# Fitting a Minibinder to a GreA/GreB Elongation Factor

A site that mixes hydrophobic side chains with polar loops poses a double problem: a binder must cover the nonpolar surface while compensating any polar group that it separates from water. The target here was a GreA/GreB family elongation factor from Flavobacteriia, possibly a single domain of it. The binder was a 79-residue miniprotein with three strands and two helices. All structures and binding effects were computed rather than measured, and may be mistaken.

Target sequence: MKYPRIILDKKEYELIKALIHPISESTSLMNSCISRLREELKTAELFTNGADFPQDVIRLNSIVDVNTPFGIMKIQLVLPENSNSEQKRISILTPMGSALIGYAEKDKIMWEFPNGTHEVEILKVSHSQF

Starting binder sequence: SNGNAFSFVEIKVPASEAEAVYERVERRARRFFEEQGVRPSERALQMSILREGDRGTVTVYIFYGDERLLRRLERLLMQ

Predicted structure:
């Protein structure tokens, strides 16, 4: 990891905590992803001033280029209510989305694919009004 | 296709129905790929269930290099 822990905007941290708090029973994969996120939130570095937020860190509404075994994917990380397949908007309450939030460009994360767990690399983080 | 194709489907259901829907969607998707001659090792589905109280969401991530085929599968699974 470029930073020693995930980095979140404080307001987004509180929102994410509230979203994952009531989740109690899901598939084994989703439970593992949420449990990992809960642990990461305990030690997350929080920013209260958006102007100081690192531009290379994934936050809500970030557009992210990810290098995967299936090719390069360009997605936007969003709240569940804004999920949209045609626009490649992926909810943070999914295996993929929960693994990305708070990580930085050049970070490598482990992600479960149908043919096994593989490392993916965050190539680029963009913050746009798309 | 160019190997960059990616799509997903979200299906909102009552939490009590989520596992049955998951199994049905998985079987339907598997049959679809079989009919297209796509082997399980080439591309596949990552599926999950998220439960929030009495509501459930079945999520299907679809990894395959043919965008036209992916859109057909998306439409099939949304029905």
């Amino acid at each position: 990891m470029k930073y020693p822990r995930i980095i979140l905007d404080k307001k987004e941290y509180e929102l994410i905590k509230a979203l994952i708090h009531p989740i109690s029973e899901s598939t084994s994969l989703m439970n593992s992803c949420i449990s990992r996120l809960r642990e990461e939130l305990k030690t997350a570095e929080l920013f209260t001033n958006g102007a100081d937020f690192p531009q290379d860190v994934i936050r809500l509404n970030s557009i992210v280029d990810v290098n995967t075994p299936f090719g390069i994917m360009k997605i936007q990380l969003v709240l569940p209510e804004n999920s949209n397949s045609e626009q490649k908007r992926i909810s943070i309450l999914t295996p993929m989305g929960s693994a990305l939030i708070g990580y930085a460009e050049k970070d490598k994360i482990m992600w479960e694919f149908p043919n096994g767990t593989h490392e993916v690399e965050i190539l680029k983080v963009s913050h746009s009004q798309f | 296709s160019n190997g960059n194709a990616f799509s997903f489907v979200e299906i909102k259901v009552p939490a009590s129905e989520a596992e049955a829907v998951y199994e049905r969607v998985e079987r339907r998707a598997r049959r679809f790929f079989e009919e297209q001659g796509v082997r399980p090792s080439e591309r596949a589905l990552q599926m999950s269930i998220l439960r929030e109280g009495d509501r459930g969401t079945v999520t299907v991530y679809i990894f395959y290099g043919d965008e036209r085929l992916l859109r057909r599968l998306e439409r099939l699974l949304m029905q």

Each variant was built from the current lead, the best design up to that point, and compared with it. All substitutions were in the binder.

## The amino-terminal loop and strand 3

The substitution p.Gly3Pro altered a loop glycine that grazed target Phe70 and Gly71. Predicted binding was essentially unchanged, and the starting design remained the lead. Proline stayed just as peripheral, suggesting that stiffening this part of the loop mattered little.

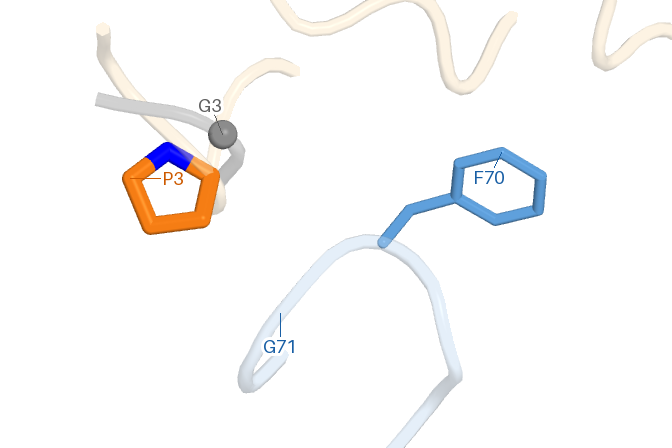
The p.Gly3Pro site, with the old residue in gray, the new one in orange, and target Phe70 and Gly71 in blue. Throughout, dashed lines are the polar contacts of just the one model drawn; a bond that most other predictions lack is treated as absent in the text.

In strand 3, p.Tyr61His replaced a tyrosine that lay against target Ile90, Thr94 and Met96 and hydrogen-bonded to Thr94. The modelled interface improved greatly, and this variant became the lead. Histidine kept those neighbors without the hydrogen bond, while binder Asn4 gained contact with target Lys74, and binder Ala5 with target Gly71. The smaller ring may have let the binder settle more favorably.

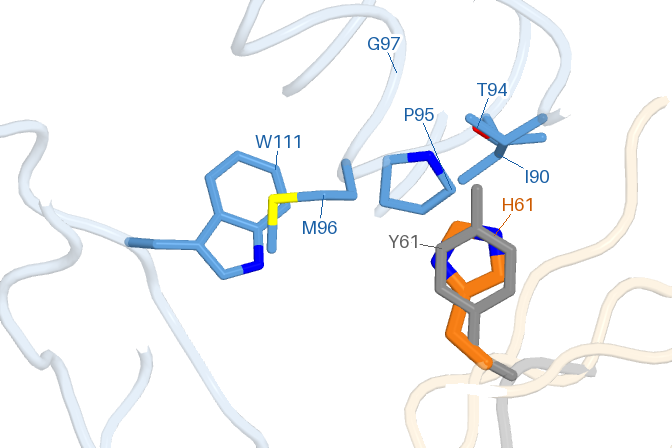
The p.Tyr61His site beside target Ile90, Thr94, Pro95 and Met96.

Binder Ala5, in the loop, now touched target Gly71 and shared a backbone hydrogen bond with target Ile72. Its substitution, p.Ala5Trp, was expected to reduce affinity. Tryptophan spread across target Phe70 through Met73, but the backbone bond disappeared. The added surface apparently did not repay that loss.

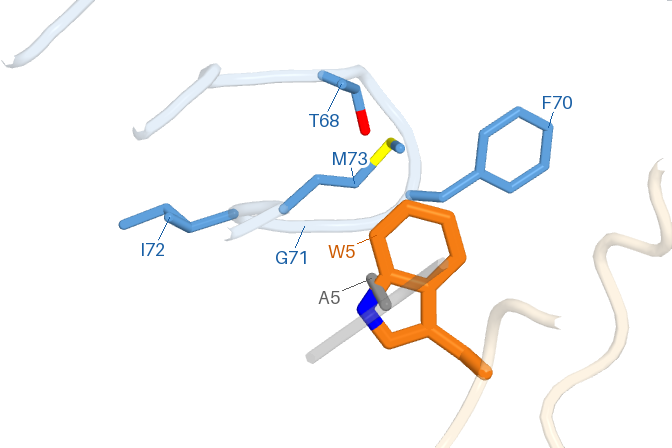
The p.Ala5Trp site with target Phe70, Gly71, Ile72 and Met73.

The same alanine was exchanged in p.Ala5Leu, which scored far below the current lead. Leucine found no stable contact with the target. Both larger residues cost the backbone bond and the packing of binder Asn4 against target Lys74, so a small side chain probably kept this loop seated. Alanine was retained.

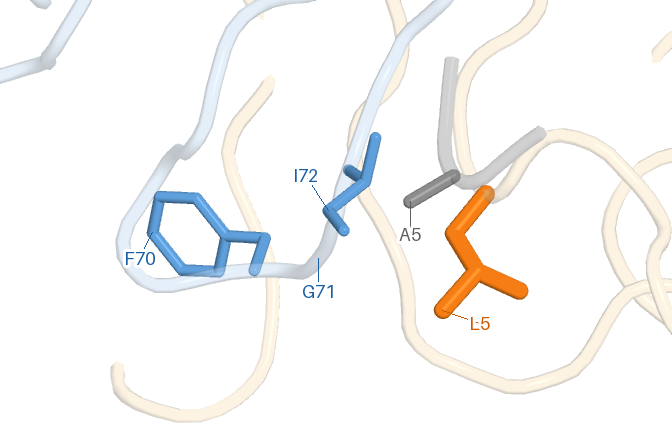
The p.Ala5Leu site with target Phe70, Gly71 and Ile72.

## Strand 2 and helix 2

The variant p.Glu42Phe + p.Leu50His changed a loop glutamate at the fringe of target Phe70 and a strand 2 leucine resting on target Ile23 and Leu93. It was predicted to destabilize the complex severely and was set aside. The binder could no longer be placed reliably. A polar ring may have suited the aliphatic patch poorly, but neither substitution was tested alone.

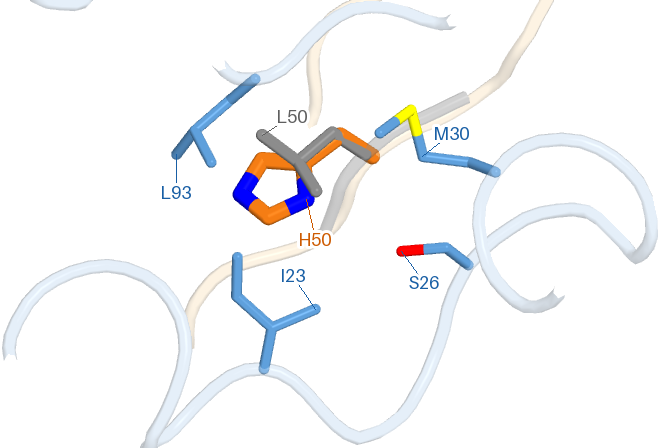
The p.Leu50His site, superimposed on the lead's pose, near target Ile23, Met30 and Leu93.

Also in strand 2, p.Gln46Trp + p.Ile49Leu replaced two interface residues. The glutamine touched target Leu29 and hydrogen-bonded to target Trp111 and the Glu112 backbone, while the isoleucine paired its backbone with target Thr27. Predicted binding was reduced, and the lead stood. Tryptophan covered a broad patch, including target Pro95 and Phe113, without the glutamine's bonds, and leucine only brushed target Ser26 and Thr27. Neighboring binder residues also lost contacts, suggesting that the strand had loosened.

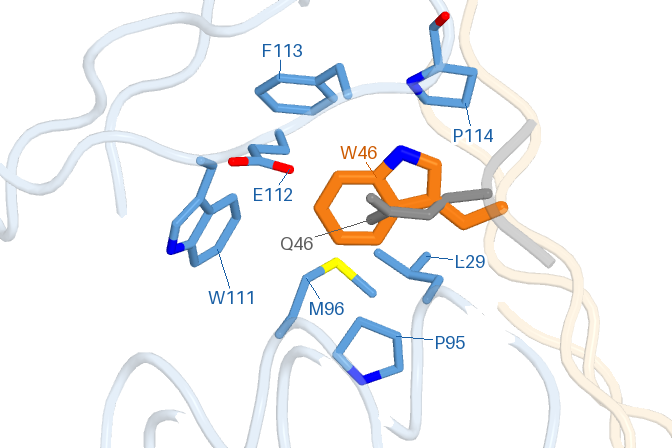
The p.Gln46Trp site among target Leu29, Pro95, Trp111, Glu112 and Phe113.

On helix 2, p.Glu74His replaced a glutamate that formed a salt bridge with target Lys88. The substitution was expected to enhance affinity substantially and was carried forward. Histidine hydrogen-bonded to target Ser85 and leaned on target Glu86. A largely neutral, polar ring plausibly suited this acidic neighbor better than a carboxylate did.

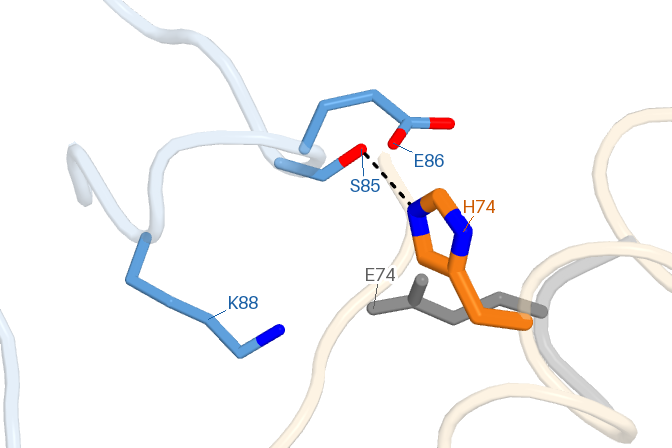
The p.Glu74His site facing target Ser85, Glu86 and Lys88.

Back on strand 2, p.Ser48Arg lengthened a side chain that touched target Pro95. The modelled interface deteriorated, so serine stayed. Arginine reached target Leu29 as well, but binder Ile49 lost its hold on target Thr27 and paired with Ser26 instead. The bulk seemed to have displaced the strand.

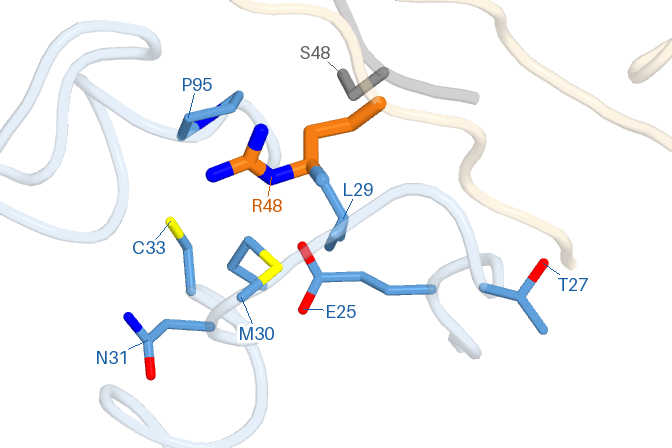
The p.Ser48Arg site near target Thr27, Leu29 and Pro95.

With p.His74Phe, the helix 2 ring beside target Ser85 and Glu86 became nonpolar. This variant scored below the current lead. Phenylalanine touched both residues but could not hydrogen-bond to the serine, which suggested that polarity mattered here as well as shape.

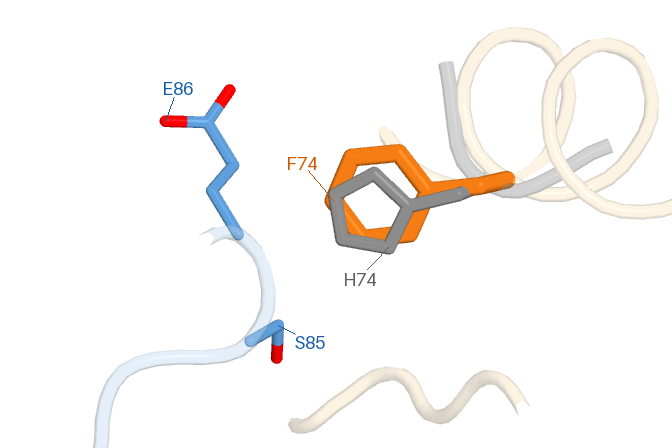
The p.His74Phe site facing target Ser85 and Glu86.

## Strand 1 and the rest of the sheet

Binder Phe8, in strand 1, lay against target Ser85, Lys88, Arg89 and Ile90. The substitution p.Phe8Asp was predicted to destabilize the complex and was not kept. Aspartate hydrogen-bonded to target Ser85 and still touched Ile90, but formed no salt bridge with either basic residue. Binder His74 also lost its bond to that serine. Partly burying an unpaired charge was a likely cost.

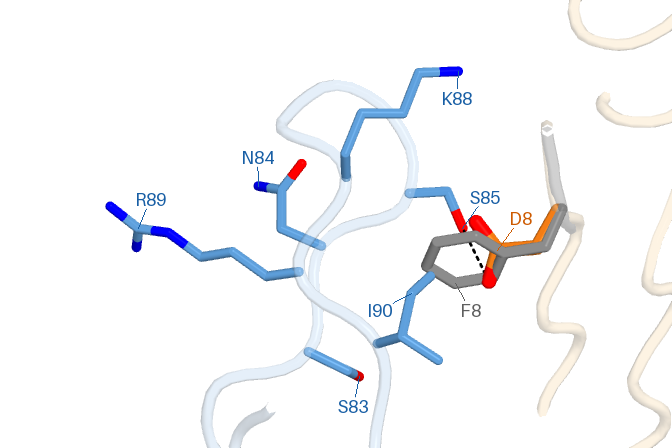
The p.Phe8Asp site with target Ser85, Lys88, Arg89 and Ile90.

An amide replaced the same ring in p.Phe8Asn. Predicted binding stayed about level, so the lead kept phenylalanine. Asparagine touched target Ile90 and bonded through its backbone to target Ser85. Binder His74 again lost its hydrogen bond, so charge explained the aspartate result better than the loss of either that bond or the ring.

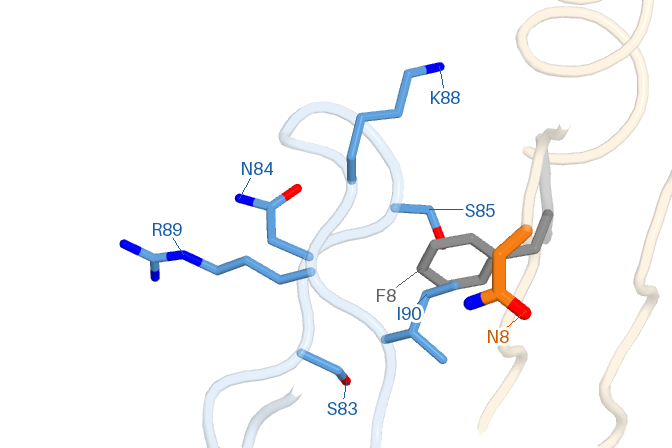
The p.Phe8Asn site with target Ser85, Lys88, Arg89 and Ile90.

In strand 2, p.Ala44Phe + p.Ile49Phe enlarged the residues that met target Phe70 and Thr27, respectively. The modelled interface deteriorated sharply, and the pair was dropped. Binder Phe44 reached target Phe113 and Pro114, and binder Phe49 preserved the backbone pairing. However, binder Gln46 lost its bond to target Trp111, and binder Phe63 lost contact with target Phe113. One or both rings may have crowded out existing interactions.

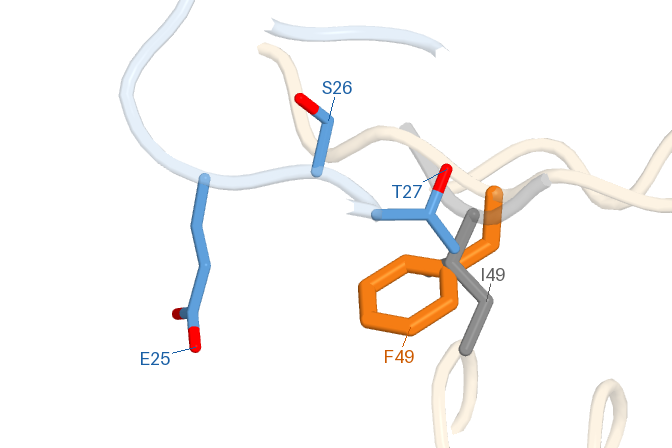
The p.Ile49Phe site along target Glu25, Ser26 and Thr27.

The variant p.Phe8Lys + p.Arg51Met changed the strand 1 ring near target Lys88 and Arg89, together with a strand 2 arginine that touched target Glu25. It scored far below the current lead, and its bound arrangement was too uncertain to assign contacts. Repulsion between the new lysine and the target's basic residues was plausible, although removing the arginine could also have contributed.

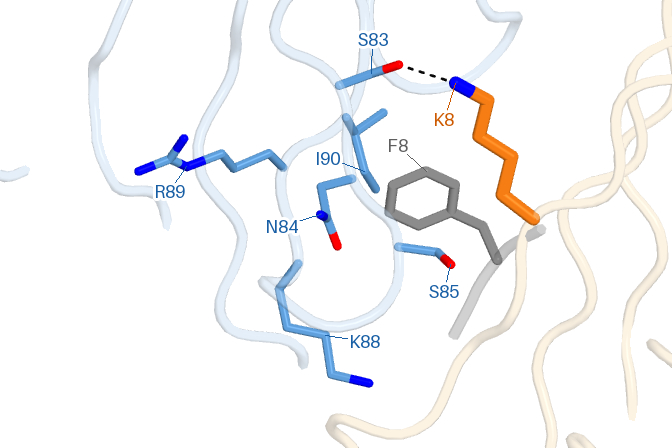
The p.Phe8Lys site with target Ser85, Lys88, Arg89 and Ile90.

In the current lead, binder His61 on strand 3 contacted target Ile90, Thr94, Pro95 and Met96 and hydrogen-bonded to the Met96 backbone. With p.His61Ile, predicted binding was greatly reduced, so histidine remained. Isoleucine retained only the packing against target Ile90 and Met96. A compact polar ring appeared to fit better than either a branched hydrocarbon or the longer tyrosine.

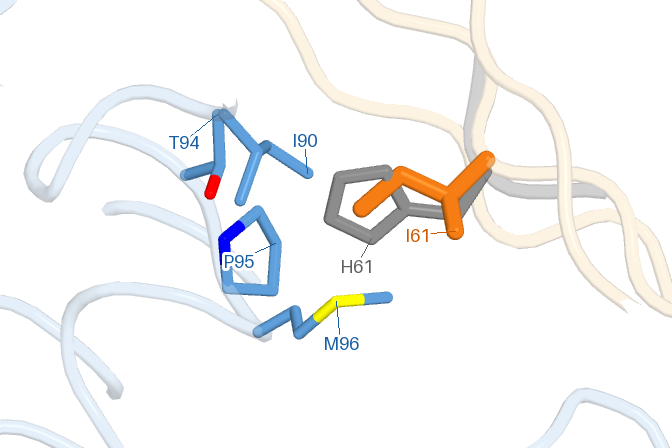
The p.His61Ile site beside target Ile90, Thr94, Pro95 and Met96.

Next, p.Ala44Ser + p.Thr59Tyr altered the strand 2 alanine on target Phe70 and a strand 3 threonine that skimmed target Thr94. The pair was expected to reduce affinity and was not adopted. Serine kept the alanine's contact and tyrosine settled against target Thr94, while binder His61 lost contact with target Pro95. Either a hydroxyl beside a nonpolar ring or added bulk near the histidine could have been responsible.

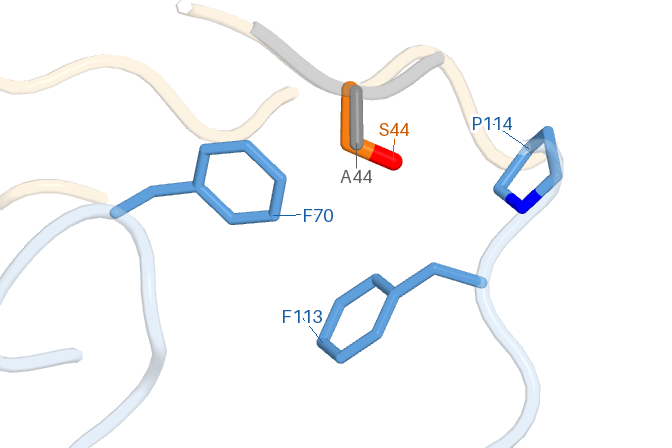
The p.Ala44Ser site near target Phe70, Phe113 and Pro114.

## The rim and adjoining positions

The variant p.Tyr22Met + p.Leu45Ile changed a helix 1 tyrosine that had no persistent target contact in the lead and a strand 2 leucine that grazed target Pro114. Predicted binding was improved, and both substitutions were carried forward. Methionine only brushed target Thr27, and isoleucine remained marginal. Binder Ala44 gained contact with target Pro114, while binder Phe63 lost target Met73. These small shifts did not clearly explain the gain.

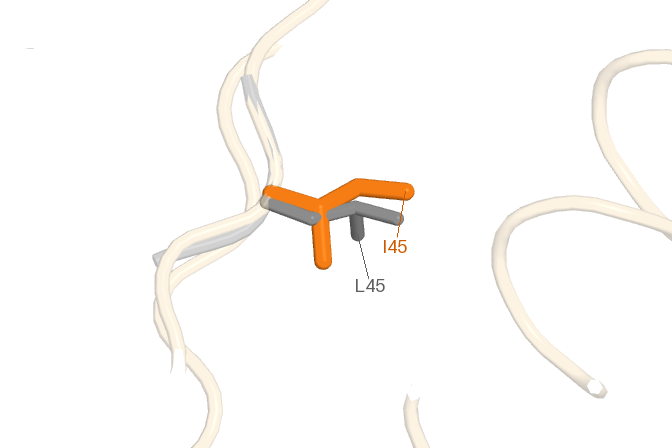
The p.Leu45Ile site, with no target residue near enough to be drawn.

In p.Asn4Tyr + p.His61Ser, the loop asparagine that bonded to the backbone of target Lys74 was replaced along with the strand 3 histidine, then resting on target Pro95 and Met96. This variant scored below the current lead. Tyrosine engaged target Ile72 through packing and a backbone bond, whereas serine made no lasting contact. Removing the histidine ring was a plausible cause, but its effect could not be separated from the loop change.

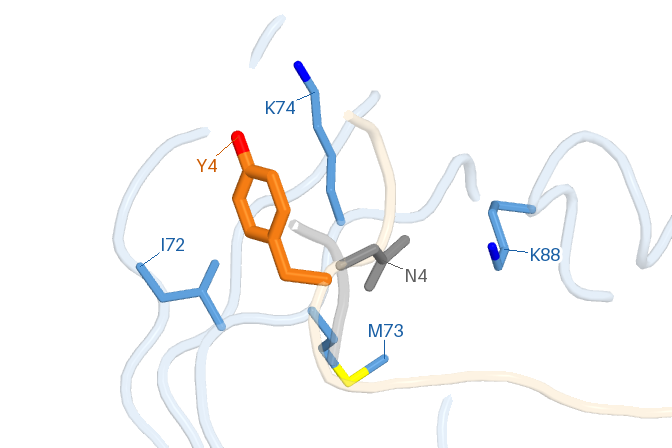
The p.Asn4Tyr site with target Ile72, Met73 and Lys74.

On strand 2, p.Glu52Leu replaced a glutamate in slight contact with target Pro22. Expected affinity hardly moved, and the lead was retained. Leucine rested against the proline, a contact perhaps too peripheral to matter.

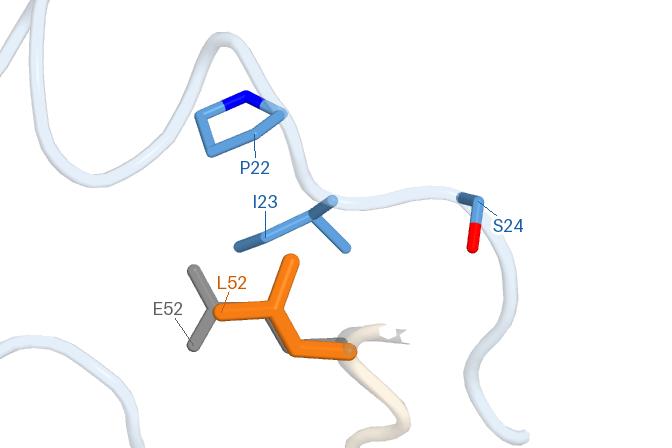
The p.Glu52Leu site near target Pro22, Ile23 and Ser24.

## The interface as a whole

The best design carried p.Tyr22Met + p.Leu45Ile + p.Tyr61His + p.Glu74His. Its predicted binding was greatly improved over the starting design, and its interface was modelled with confidence.

Final binder sequence: SNGNAFSFVEIKVPASEAEAVMERVERRARRFFEEQGVRPSERAIQMSILREGDRGTVTVHIFYGDERLLRRLHRLLMQ

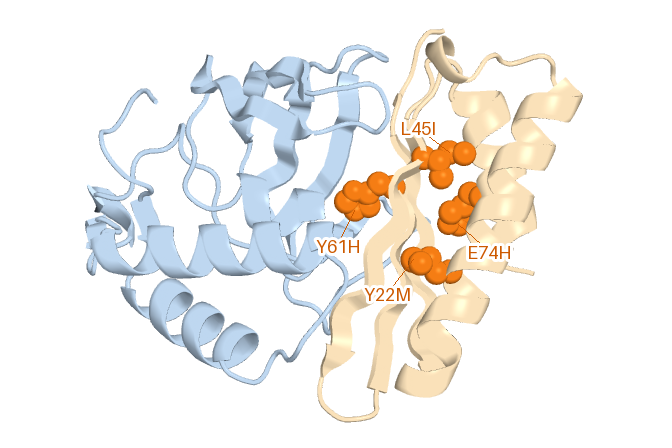
The final complex, with the target in pale blue, the binder in pale orange, and the side chains that differ from the start as orange spheres.

The predictions favored a binder that combined hydrophobic packing with backbone pairing. Binder Phe6 covered target Met73, Ile75 and Ile90; binder Phe63 covered target Phe70, Met96 and Phe113; and binder Leu50 met target Ile23 and Leu93. The backbones of binder Ala5 and Ile49 paired with target Ile72 and Thr27, respectively, while binder Asn4 and Gln46 supplied further hydrogen bonds.

The clearest preferences were for compact, polar histidine rings at binder positions 61 and 74 and for small side chains at 5 and 48. Position 8 accepted neutral phenylalanine or asparagine, and binder Met22 and Ile45 were supported only as a pair. The predictions argued against charge at position 8, most directly a negative one, and against bulky residues that gained surface contact at the expense of established hydrogen bonds.